Client: The target is a DUF3168 domain-containing protein from Streptomyces.

Target sequence: MDGRVVALGTQATIISGTARSCGLGAIPLSTATPTGAALPYTVLYDLGQIPSGAPFGDPASEAAVLVQVTSYASTADIALATADKVRRAFLQRNAADTDWAFPITLTGYKVIGRESDREDGLGLSGSNYSYVQRFKLHVSTSS

Starting minibinder: SREDAALMRGILANYGGKFSKRDIDEIMREFEGFSIEQQIQLWAAFVEANPKKDHLEVMVRIIRAARRNQ

All structures and binding effects here are predictions from modelled interfaces, not measurements.

The first trial is A6N, in the binder's first helix. What happens?

Consultant: Predicted binding is essentially unchanged. Both alanine and asparagine only graze target T107, so the new amide finds little to do. The starting design remains the template, the best design so far and the basis for the next change.

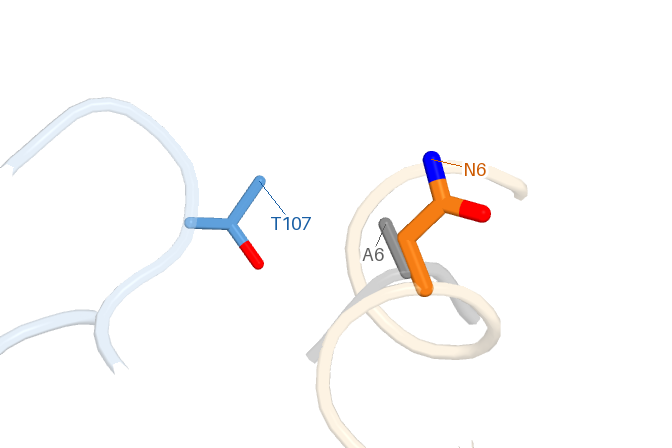
A6N beside target T107, with the old side chain gray, the new one orange and target residues blue. In every panel, a dashed line is a polar contact in that particular model; some don't hold up in repeat predictions, and the text doesn't count them.

Client: What about A44V, in the third helix?

Consultant: It is predicted to weaken binding sharply. A44 rests against target I15, whereas the valine variant has no reliable bound pose. Its contacts are therefore unknown, but a branched side chain may be too bulky here.

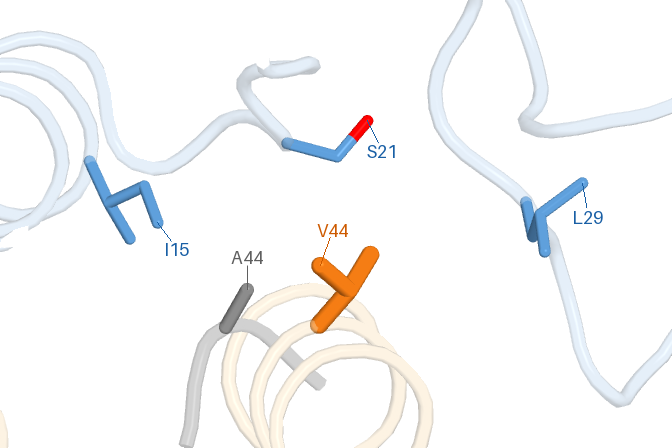
A44V with target I15, S21 and L29.

Client: And A44G?

Consultant: This is expected to reduce affinity. Glycine hardly reaches target I15, and it also tends to destabilize helices. Alanine stays, its methyl apparently filling a small space without crowding it.

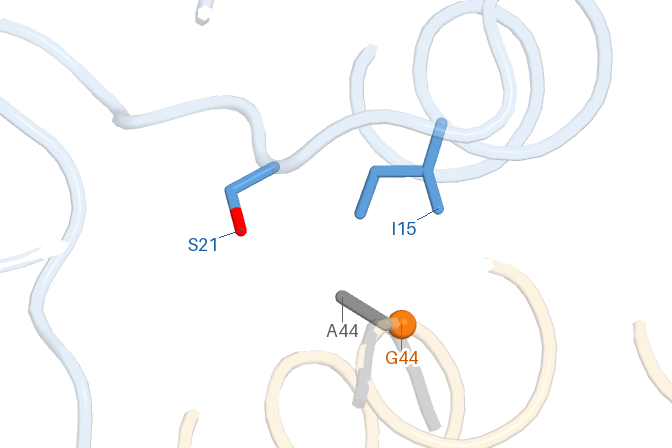
A44G with target I15 and S21.

Client: What does L7H+Q38W do, in the first and third helices?

Consultant: Predicted binding stays about level. H7 keeps the leucine's contact with target L8 but loses its packing on T105 and backbone hydrogen bond to T107. Binder N14 also leaves target P103. Meanwhile W38 lies against target L29, S30 and T31, where glutamine had no steady contact. Gains and losses may cancel, and neither change is kept.

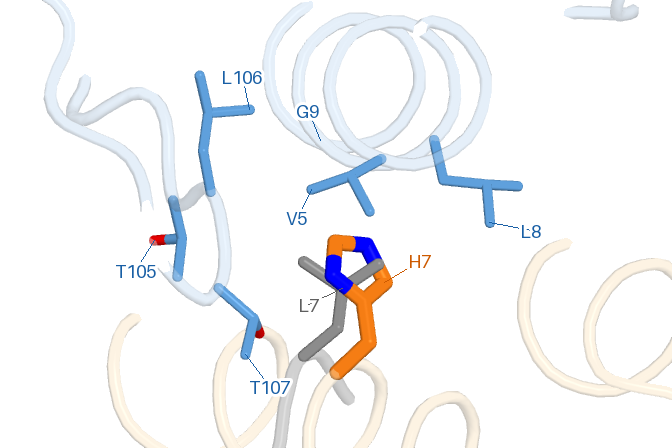
L7H with target L8, T105, T107 and nearby residues.

Client: How does Q38E fare?

Consultant: It leaves predicted binding much the same. Neither glutamine nor glutamate makes lasting contact with the target, so the added charge seems to lack a partner. The template stands.

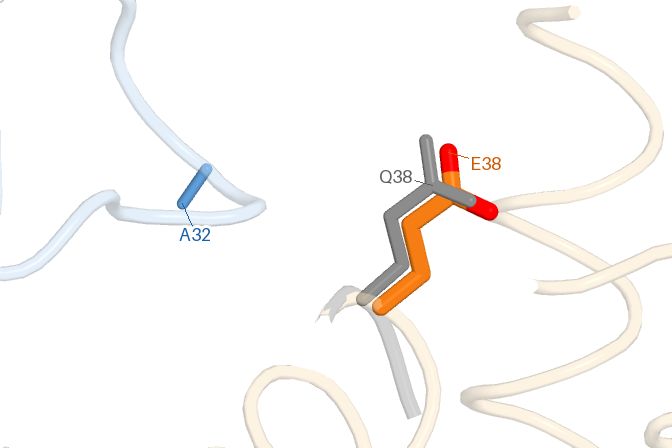
Q38E near target A32.

Client: Next is N14S+Q41Y, again in the first and third helices.

Consultant: The pair is predicted to strengthen binding and becomes the template. Q41 only brushed target L29, but tyrosine settles against G23, P28 and L29, and binder A44 gains contact with target S21. S14 gives up the asparagine's packing on target P103 and hydrogen bond to T105, now just skimming both. An aromatic ring suits a proline and leucine surface, making Y41 the likelier contributor, though neither change is tried alone.

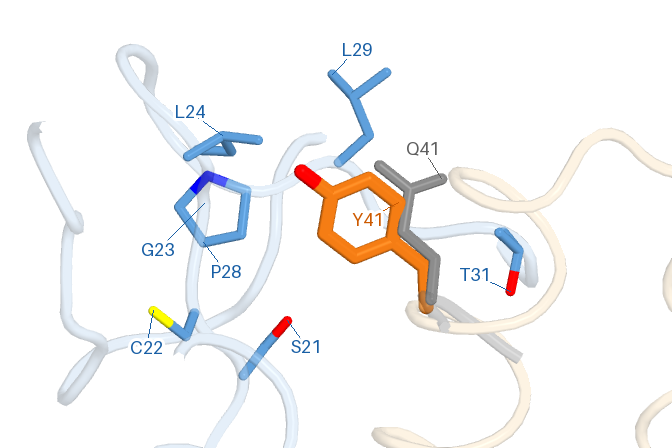
Q41Y with target G23, P28, L29 and their neighbours.

Client: What about L7Q by itself?

Consultant: Predicted binding is improved, so Q7 is carried forward. In the current template, leucine simply packs on target L8. Glutamine instead hydrogen bonds to the backbone of target V5, while its own backbone bonds to T107. Binder E37 also gains a salt bridge to target R4. The site appears to reward a side chain that can reach exposed backbone groups.

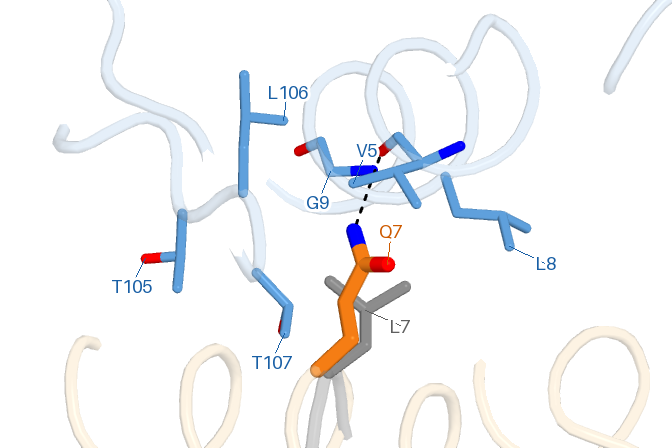
L7Q with target V5, L8, T107 and surrounding residues.

Client: And I11T, further along the first helix?

Consultant: That is expected to reduce affinity, so I11 stays. Both residues pack on target A12, but the smaller, more polar threonine probably covers it less well. Binder E37 also loses target R4, and binder Y41 loses G23, suggesting a wider shift in fit.

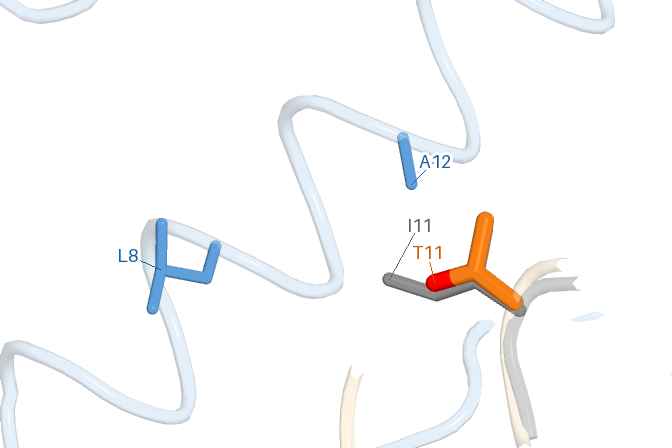
I11T with target L8 and A12.

Client: What follows from Q7E+S14N?

Consultant: Predicted binding is greatly reduced, and no trustworthy pose emerges. In the template, Q7 bonds to target V5 and T107, while S14 rests on P103. Glutamate cannot donate side-chain hydrogen bonds as glutamine does, and the starting design accommodates N14, so I suspect Q7E. The pair cannot establish that, and both changes are dropped.

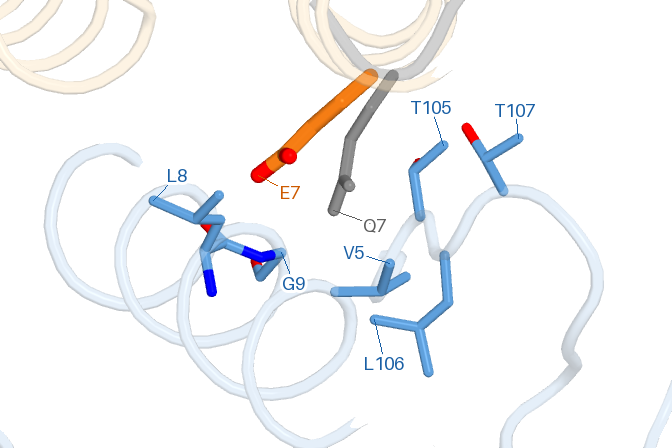
Q7E laid onto the earlier design's pose, with target V5, T105, T107 and nearby residues.

Client: How about E48Q+N69S, in the third and fourth helices?

Consultant: Together they are predicted to weaken binding and are set aside. E48 packs against target R20 and forms a salt bridge with it, while neutral Q48 only grazes A19, R20 and S21. S69 loses the asparagine's faint touch on target T31. Binder Y41 and A44 also lose target G23 and S21, respectively. The missing charge is a plausible cause, though it is not isolated.

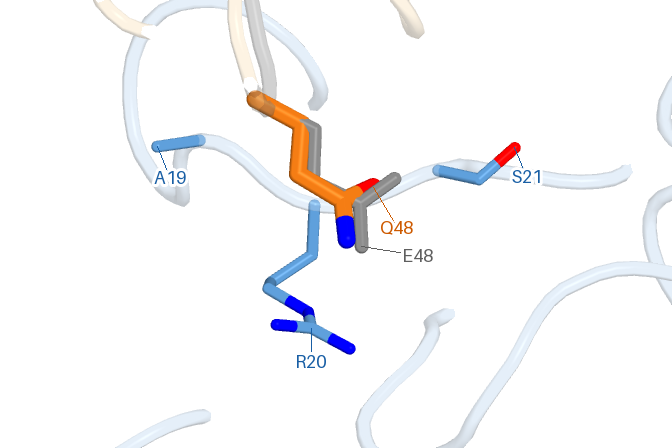
E48Q with target A19, R20 and S21.

Client: Next is Q7N+Y15F, with position 15 in the loop after the first helix.

Consultant: This is expected to reduce affinity substantially. The shorter N7 hydrogen bonds to target T107 but no longer to the V5 backbone, and the bridge from binder E37 to target R4 disappears. F15 adds target A12, T13 and P103 to the S16 contact that tyrosine makes. Either the shortened amide or the lost hydroxyl could be responsible, and neither change is kept.

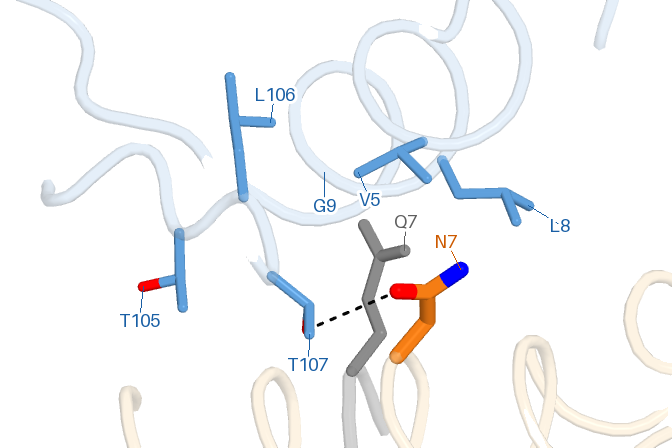
Q7N with target V5, T107 and their surroundings.

Client: What does A44V do on the current template?

Consultant: Again, predicted binding is much reduced. A44 now sits against both target I15 and S21, and valine once more yields no dependable pose. The repeat supports the idea of a tight space, so alanine remains.

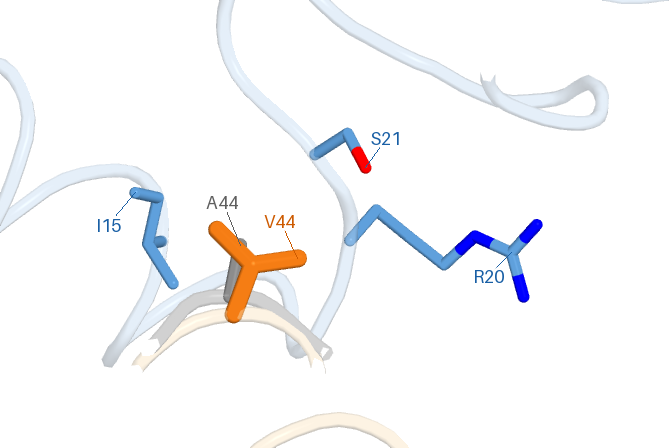
A44V with target I15, R20 and S21.

Client: And D4G, near the start of the first helix?

Consultant: It is predicted to weaken binding, so D4 stays. Glycine loses the aspartate's salt bridge to target R4, and binder E37 loses its bridge too. Binder I40 gains packing on target A12 and I15, and binder E48 bonds to the target's S21 backbone, but these apparently cannot make up for leaving R4 unpaired.

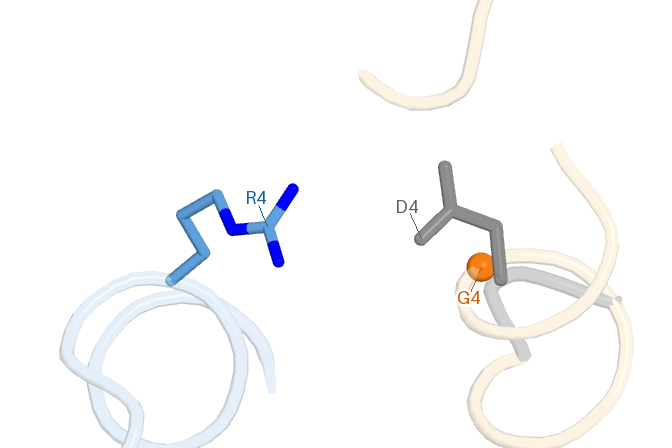
D4G with target R4.

Client: What about N69R, near the binder's C-terminus?

Consultant: Predicted binding is about unchanged, and the template holds. Arginine hydrogen bonds to the backbone of target T31, which asparagine scarcely reaches, while binder E37 loses its bridge to target R4. These may offset each other, or both may matter little.

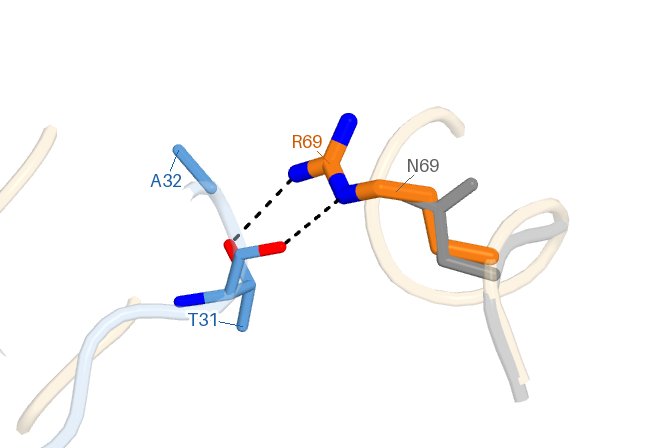
N69R with target T31 and A32.

Client: How does E37L+E48D turn out, both in the third helix?

Consultant: The pair is expected to reduce affinity and is not kept. L37 trades the salt bridge with target R4 for glancing contacts with L8, Q11 and L24. D48 retains the bridge to target R20 but loses the longer glutamate's packing against it. Either loss could contribute.

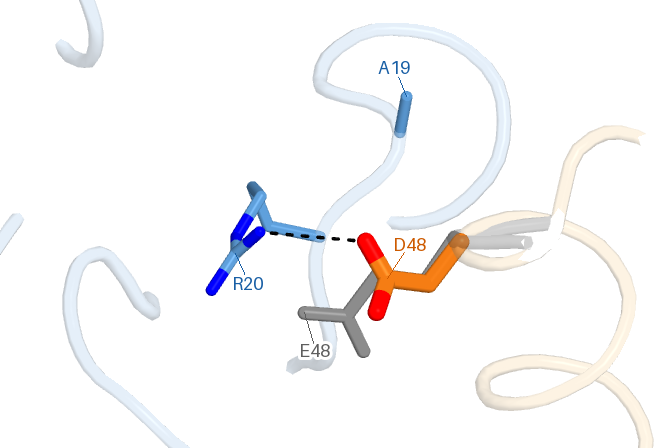
E48D with target A19 and R20.

Client: What happens with A6L+Y41W?

Consultant: Predicted binding is strongly reduced, so the template stays. L6 packs on target T107, which alanine only skims. W41, however, contacts target T31 instead of the G23, P28 and L29 patch that tyrosine covers. Target S21 loses binder A44 while gaining a hydrogen bond from binder E48. The larger ring may not fit the tyrosine's site, although A6L could share the blame.

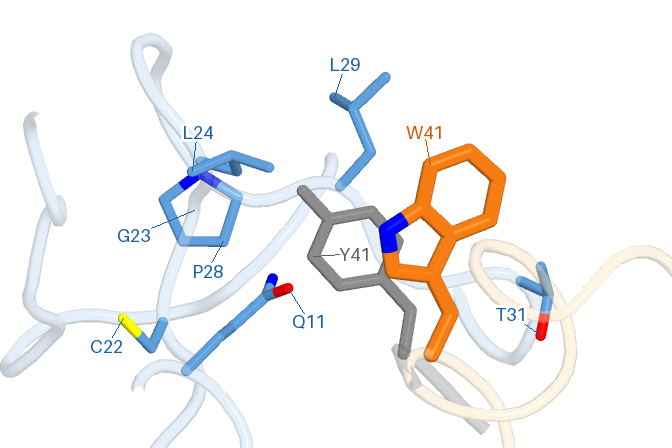
Y41W with target G23, P28, L29, T31 and nearby residues.

Client: And Y15H+N69R?

Consultant: This is predicted to strengthen binding and becomes the template. H15 packs on target A12, T13, S16 and P103, where tyrosine packs only on S16. R69 swaps a faint contact with target T31 for a hydrogen bond to the A32 backbone. N69R alone makes little difference on the same template, which points to H15 or the combination. F15 reaches the same residues in the unfavorable Q7N+Y15F variant, so that contact pattern alone guarantees nothing.

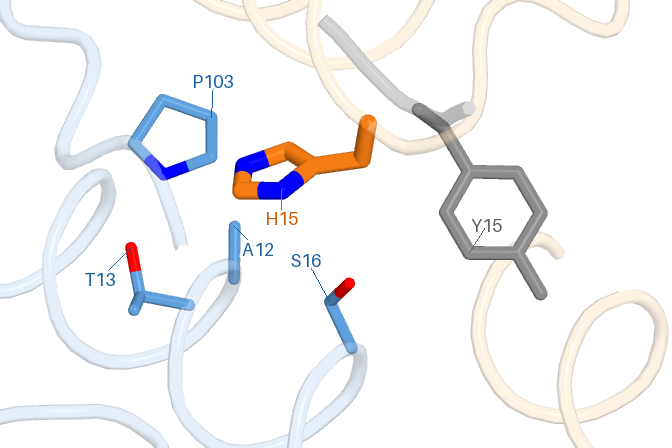
Y15H with target A12, T13, S16 and P103.

Client: Which design is best overall?

Consultant: The one carrying L7Q+N14S+Y15H+Q41Y+N69R. Its predicted binding is greatly improved over the start, and its modelled interface is confident.

Final sequence: SREDAAQMRGILASHGGKFSKRDIDEIMREFEGFSIEQQIYLWAAFVEANPKKDHLEVMVRIIRAARRRQ

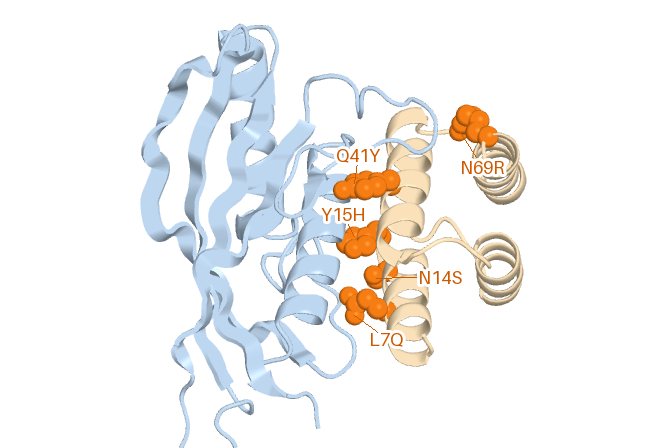
The whole final complex, with the target pale blue, the binder pale orange and side chains that differ from the start as orange spheres.

Client: So what does this target want from a binder?

Consultant: The predictions favor a snug, largely hydrophobic cover over the target helix running through L8, Q11, A12 and I15. Binder I11, I36, I40, W43, A44 and V47 supply it, although only positions 11 and 44 are varied here. Position 11 prefers isoleucine to threonine, and position 44 prefers alanine to either glycine or valine.

Around that core, they favor acidic side chains at binder positions 4 and 48, facing target R4 and R20, with glutamate's length apparently useful at 48. Glutamine suits position 7, and in the final model it hydrogen bonds to target T105 and T107, with binder S14 also bonding to T105. Tyrosine at 41 covers target G23, P28 and L29, and histidine at 15 lies across A12, T13, S16 and P103, though both arrive in paired changes.

The predictions argue against crowding position 44 or removing the acid at 4. Less certainly, they disfavor tryptophan at 41, asparagine or glutamate at 7, and a neutral or shorter side chain at 48. Single changes at the peripheral positions 6, 38 and 69 offer little, even when they add a hydrogen bond.